Student: How does a binder suit a site where hydrophobic side chains lie beside charged groups and exposed backbone? The target is cobalt-precorrin 5A hydrolase/precorrin-3B C17-methyltransferase from Phyllobacterium.

Its sequence, possibly a single domain, is: MTSRGYALGLGCERGCAPEEVSALARKVLEQAGIAAKDLKGVYSIDQRAGEPAIVLAAHGLGLRLECFGAQLLEEQTPRLLNPSERVFALMGCHGVAEAAALVGAGPDSILLVGKTKSAHATAALAVKN

The starting 63-residue minibinder is: SRERSAEAAVMLEAMENSARIIIRKAEEVIRTGSERDRRELRILLEQFVEDVKWYRRHFLGEN

Tutor: It must cover nonpolar surface without stranding polar groups. All structures and binding outcomes here are computer predictions, not measurements. Each trial is compared with the parent sequence, the best design so far.

Student: What does V10A do in the binder's first helix?

Tutor: It ranks far worse. V10 rests against target V55, L56 and H59, and alanine probably covers too little of that patch. No reliable pose emerges.

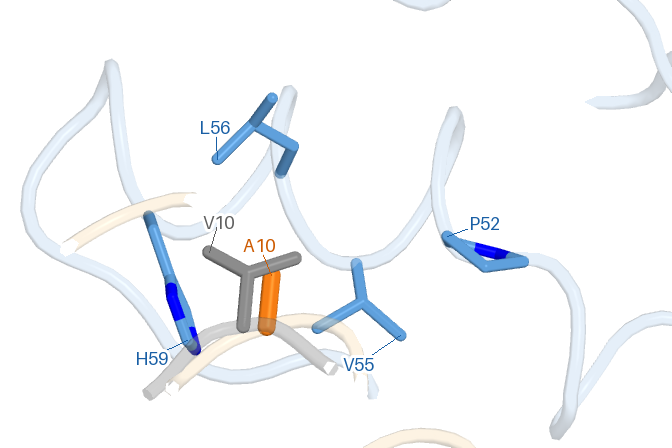
V10A near target V55, L56 and H59, with the old side chain gray, the new orange and target residues blue. Only one of the repeated predictions is pictured each time, with dashes for its possible hydrogen bonds; only those that persist from model to model count as bonds in the text.

Student: And M11A/E13D?

Tutor: The pair comes out far behind in the prediction. The shorter side chains lose target P52 and target V55 and R64, respectively. The binder shifts, and its E16 loses a salt bridge to target R64. Either replacement could be responsible.

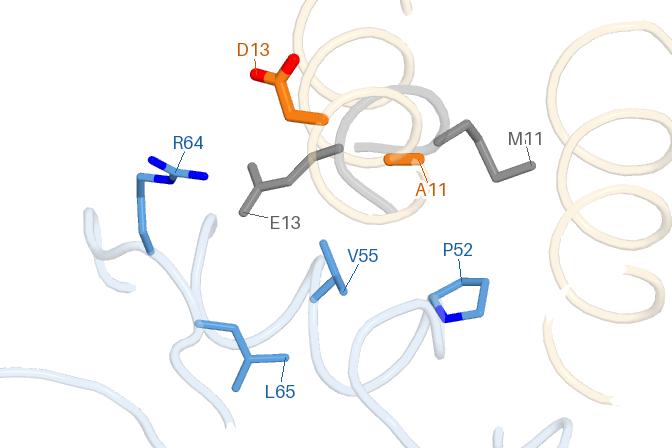
M11A/E13D with target P52, V55 and R64.

Student: What about V10A/E13I/A14Q/R36E?

Tutor: It ranks far worse, with no dependable pose. Glutamine may crowd target G50, where alanine fits, but V10A is already costly alone.

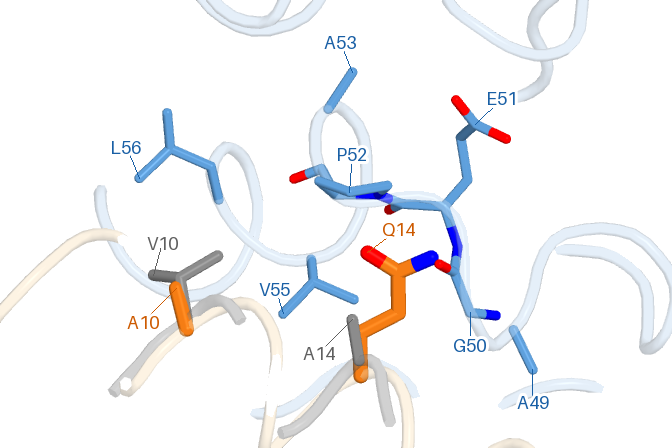
V10A/A14Q laid onto the earlier pose, near target G50, V55 and L56.

Student: How does D51E/W54F fare in the second helix?

Tutor: The modelled interface improves greatly, giving a new parent sequence. Binder position 51 trades its salt bridge with target R14 for a hydrogen bond to the target's G50 backbone. F54 settles against target P52 and L56, whereas tryptophan has no steady contact. The added hydrophobic packing may help, but the pose shifts too, and neither replacement is isolated.

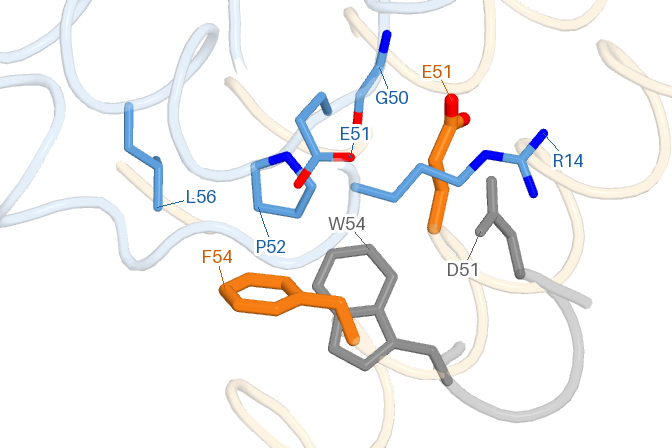
D51E/W54F with target R14, G50, P52 and L56.

Student: What follows from E13Q/S18T/Q47R/F54E?

Tutor: It is expected to reduce affinity sharply. No pose is trustworthy, so causes are guesses: binder R47 may repel target R14, and E54 brings charge to a hydrophobic patch.

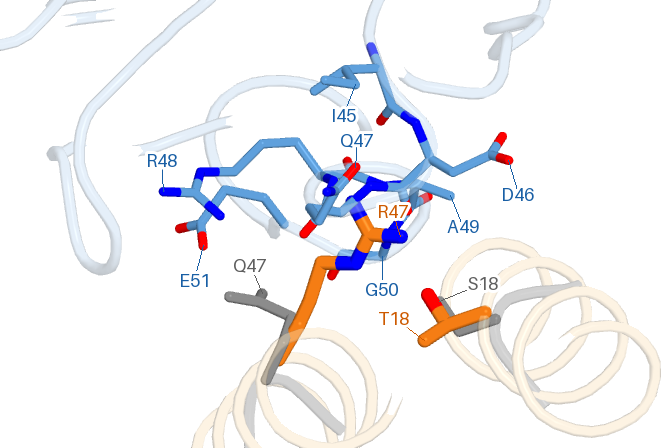
S18T/Q47R laid onto the earlier pose, near target Q47, G50 and E51.

Student: And S18F/E27R/I43G/E51F?

Tutor: This ranks far worse. Both phenylalanines touch target G50, but cannot reproduce the hydrogen bonds that binder S18 and E51 make to its backbone. Binder position 43 also loses its backbone hydrogen bond to target R14. Packing seems a poor substitute here.

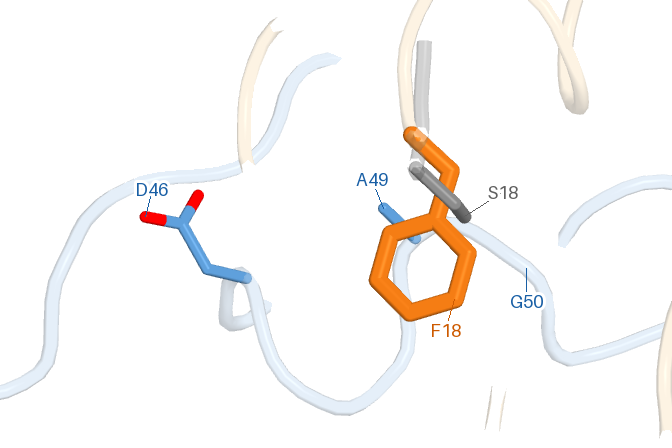
S18F with target D46, A49 and G50.

Student: What about S18F/L44H?

Tutor: It falls far behind in the prediction, without a convincing pose. It removes the hydroxyl that bonds to target G50 and the leucine lying against target Q47. Either loss could matter.

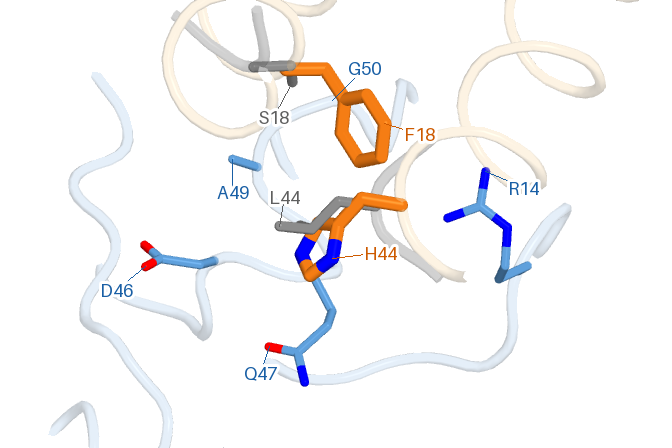
S18F/L44H with target D46, Q47 and G50.

Student: How does E3I/A6L/L44F/Q47N do?

Tutor: The modelled interface deteriorates badly. In a shifted pose, L6 reaches target L56 and F44 covers target D46 and Q47. However, binder position 3 loses its hydrogen bond to target H59, and position 47 its bonds to target R14 and E51.

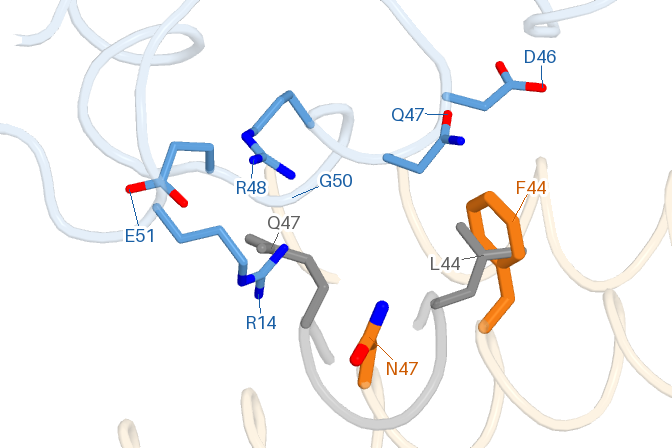
L44F/Q47N with target R14, D46, Q47 and E51.

Student: And Q47K?

Tutor: It ranks far worse. Lysine gains a salt bridge to target E51 but gives up glutamine's hydrogen bond to target R14. Placing a positive charge against that arginine may outweigh the gain.

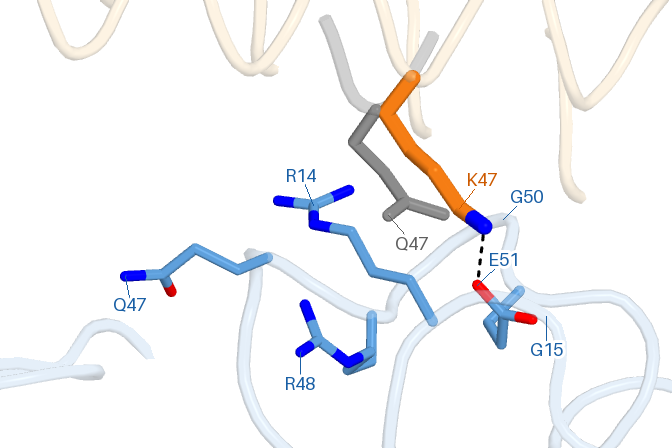
Q47K with target R14 and E51.

Student: What does V10Y do?

Tutor: It is expected to reduce affinity greatly. Tyrosine keeps target H59, adds V55 and bonds to the target's L63 backbone, yet binder E3 and S18 lose their hydrogen bonds. Accommodating the ring may disturb the fit elsewhere.

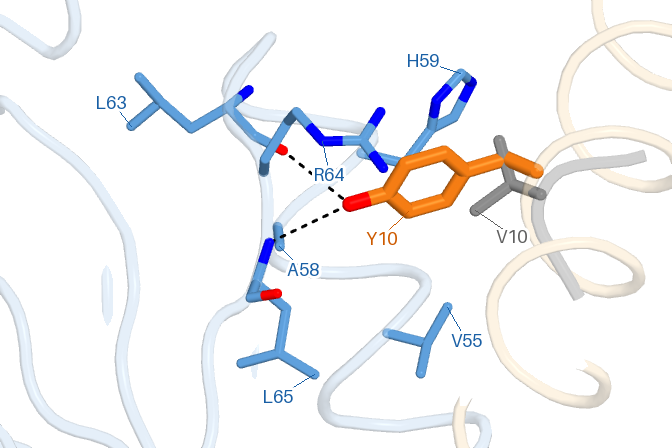
V10Y with target V55, H59 and L63.

Student: And I21N, further along the first helix?

Tutor: The prediction puts it far behind. Isoleucine sits against target D46, while asparagine only grazes D46 and A49. Even a charged residue offers carbon surface, which isoleucine presumably covers better.

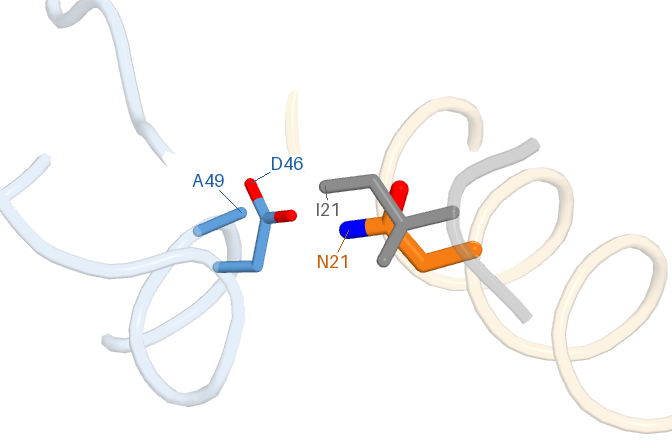
I21N with target D46 and A49.

Student: What about E7I?

Tutor: It ranks far worse. Glutamate lies against target L56, but isoleucine makes no lasting contact, and binder M11 loses target V55 and L56. Reach and flexibility may count for more than hydrophobicity here.

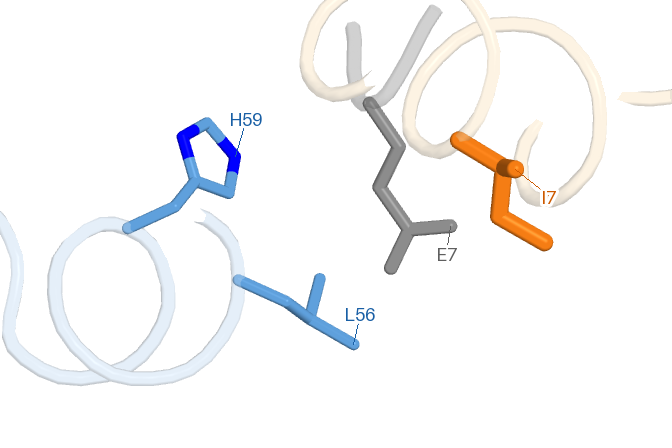
E7I with target L56 and H59.

Student: How does Q47N fare alone?

Tutor: It comes out ahead in the prediction and joins the parent sequence. The shorter amide keeps the hydrogen bond to target R14 and swaps target E51 for the backbone of target Q47, perhaps a better geometric match. Its earlier poor showing evidently depends on the accompanying replacements.

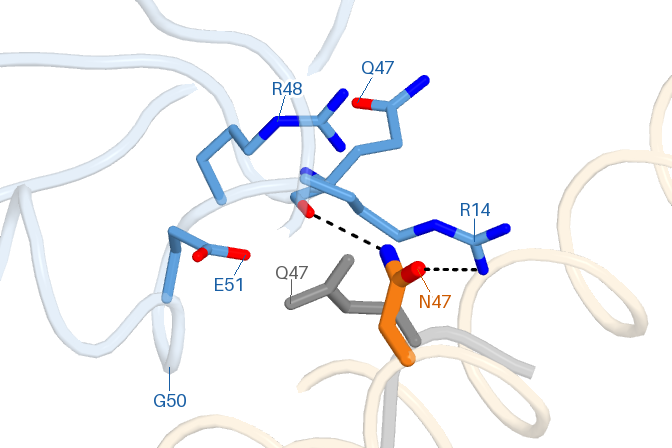
Q47N with target R14, Q47 and E51.

Student: And V10L/E40R?

Tutor: The pair ranks far worse. Leucine keeps target H59 and adds V55, while binder position 40 goes from brushing target Q47 to brushing A70 and G92. These contacts don't explain the drop.

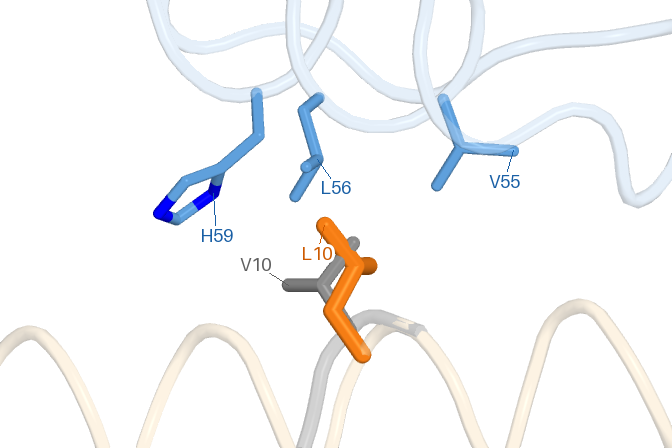
V10L with target V55, L56 and H59.

Student: What does E51L do?

Tutor: The modelled interface deteriorates markedly. Both side chains touch target G50, though distant binder E3 loses its bond to target H59. An acid may be preferred because target R14 is nearby.

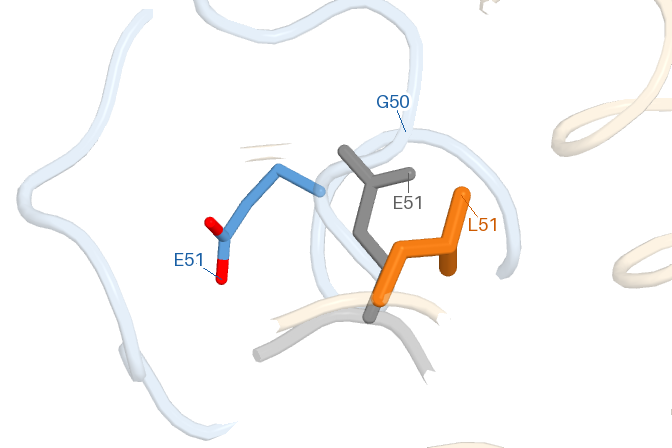
E51L with target G50 and E51.

Student: And E7S?

Tutor: It ranks worse. Serine only skims target L56 and H59, probably being too short to reproduce glutamate's packing against L56.

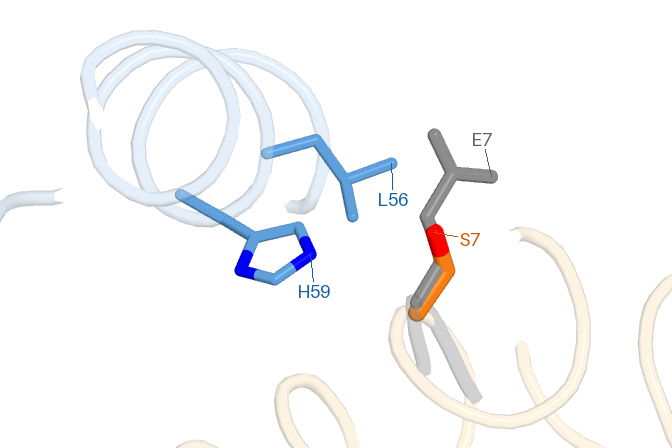
E7S with target L56 and H59.

Student: What about E46Q/F54E?

Tutor: It is expected to reduce affinity substantially. Binder position 46 loses only a faint contact with target R14, but position 54 loses target P52 and L56, and the pose moves. Exchanging the ring for a charge is the likelier cause.

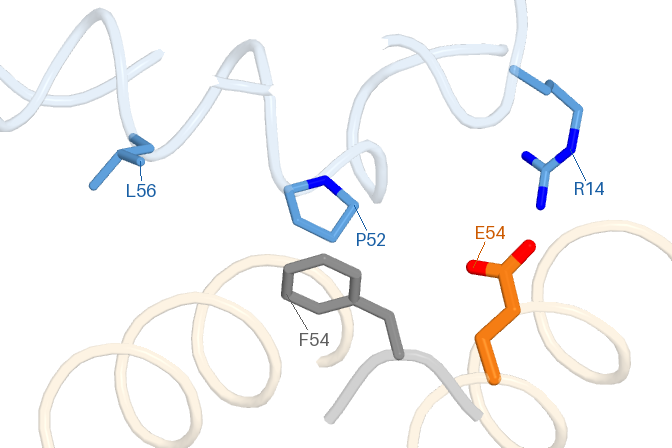
F54E with target R14, P52 and L56.

Student: How does E7Q/E13D/E51D/F54W do?

Tutor: It is expected to enhance affinity and becomes the parent sequence. Q7 keeps target L56, and D13 keeps the salt bridge to target R64. D51 regains its bridge to target R14, despite the like charge of target E51 nearby, while W54 holds target P52 but not L56. No single replacement can take the credit. Positions 51 and 54 are back to their starting residues, so their value seems to depend on context.

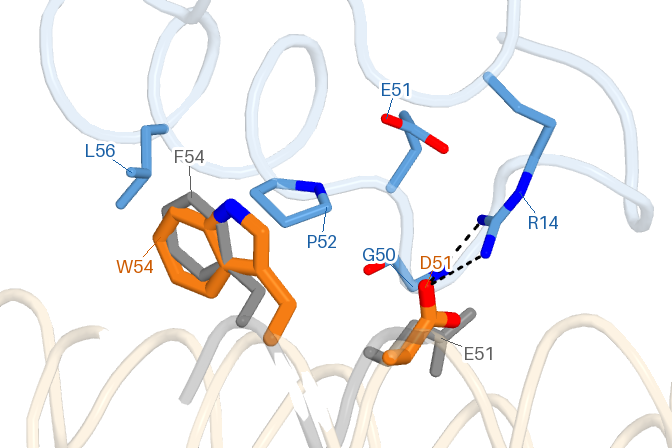
E51D/F54W with target R14, G50, E51 and P52.

Student: And N47Y?

Tutor: It ranks far worse. Asparagine's hydrogen bonds to target R14 and Q47 vanish, and tyrosine meets target V55 in a shifted pose. The ring is probably too bulky for the original polar niche.

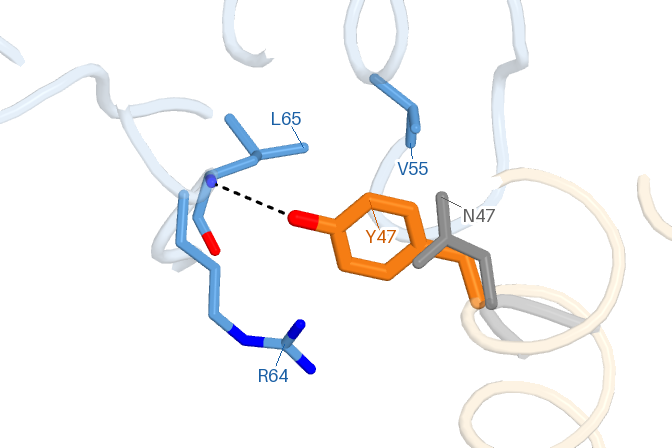
N47Y near target V55, R64 and L65, with the old binder laid onto the new pose.

Student: Which design is best overall?

Tutor: The one carrying E7Q/E13D/Q47N relative to the start. It ranks far better than the starting design, with a confidently predicted interface.

Its sequence is: SRERSAQAAVMLDAMENSARIIIRKAEEVIRTGSERDRRELRILLENFVEDVKWYRRHFLGEN

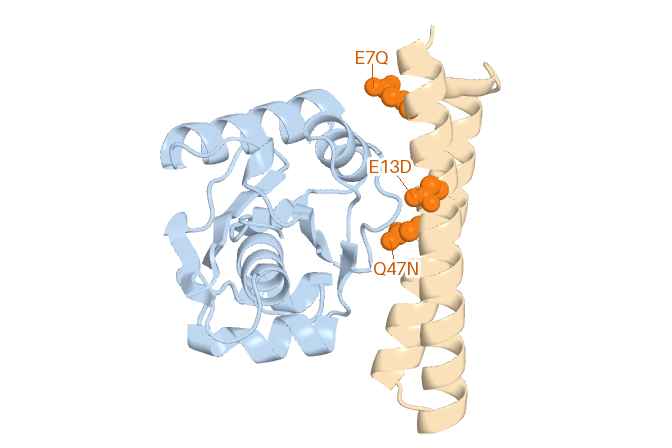
The final complex, with the target pale blue, the binder pale orange and E7Q/E13D/Q47N as orange spheres.

Student: What does this target want from a binder?

Tutor: On the binder's first helix, the predictions favor compact V10 against target H59, M11 across target P52, V55 and L56, and glutamine or glutamate at 7 reaching L56. They also favor I21 against target D46. The best design keeps an acid at 13 for target R64 and serine at 18 for the target's G50 backbone, though neither is varied alone.

On the second helix, they favor asparagine at 47 and an acid at 51 near target R14, with an aromatic ring at 54 over target P52. L44 stays against target D46 and Q47.

They disfavor alanine or tyrosine at binder position 10, isoleucine or serine at 7, asparagine at 21, lysine or tyrosine at 47, leucine at 51 and, less certainly, bulk at 18 or an acid at 54. An added contact often fails to pay when it costs existing hydrogen bonds.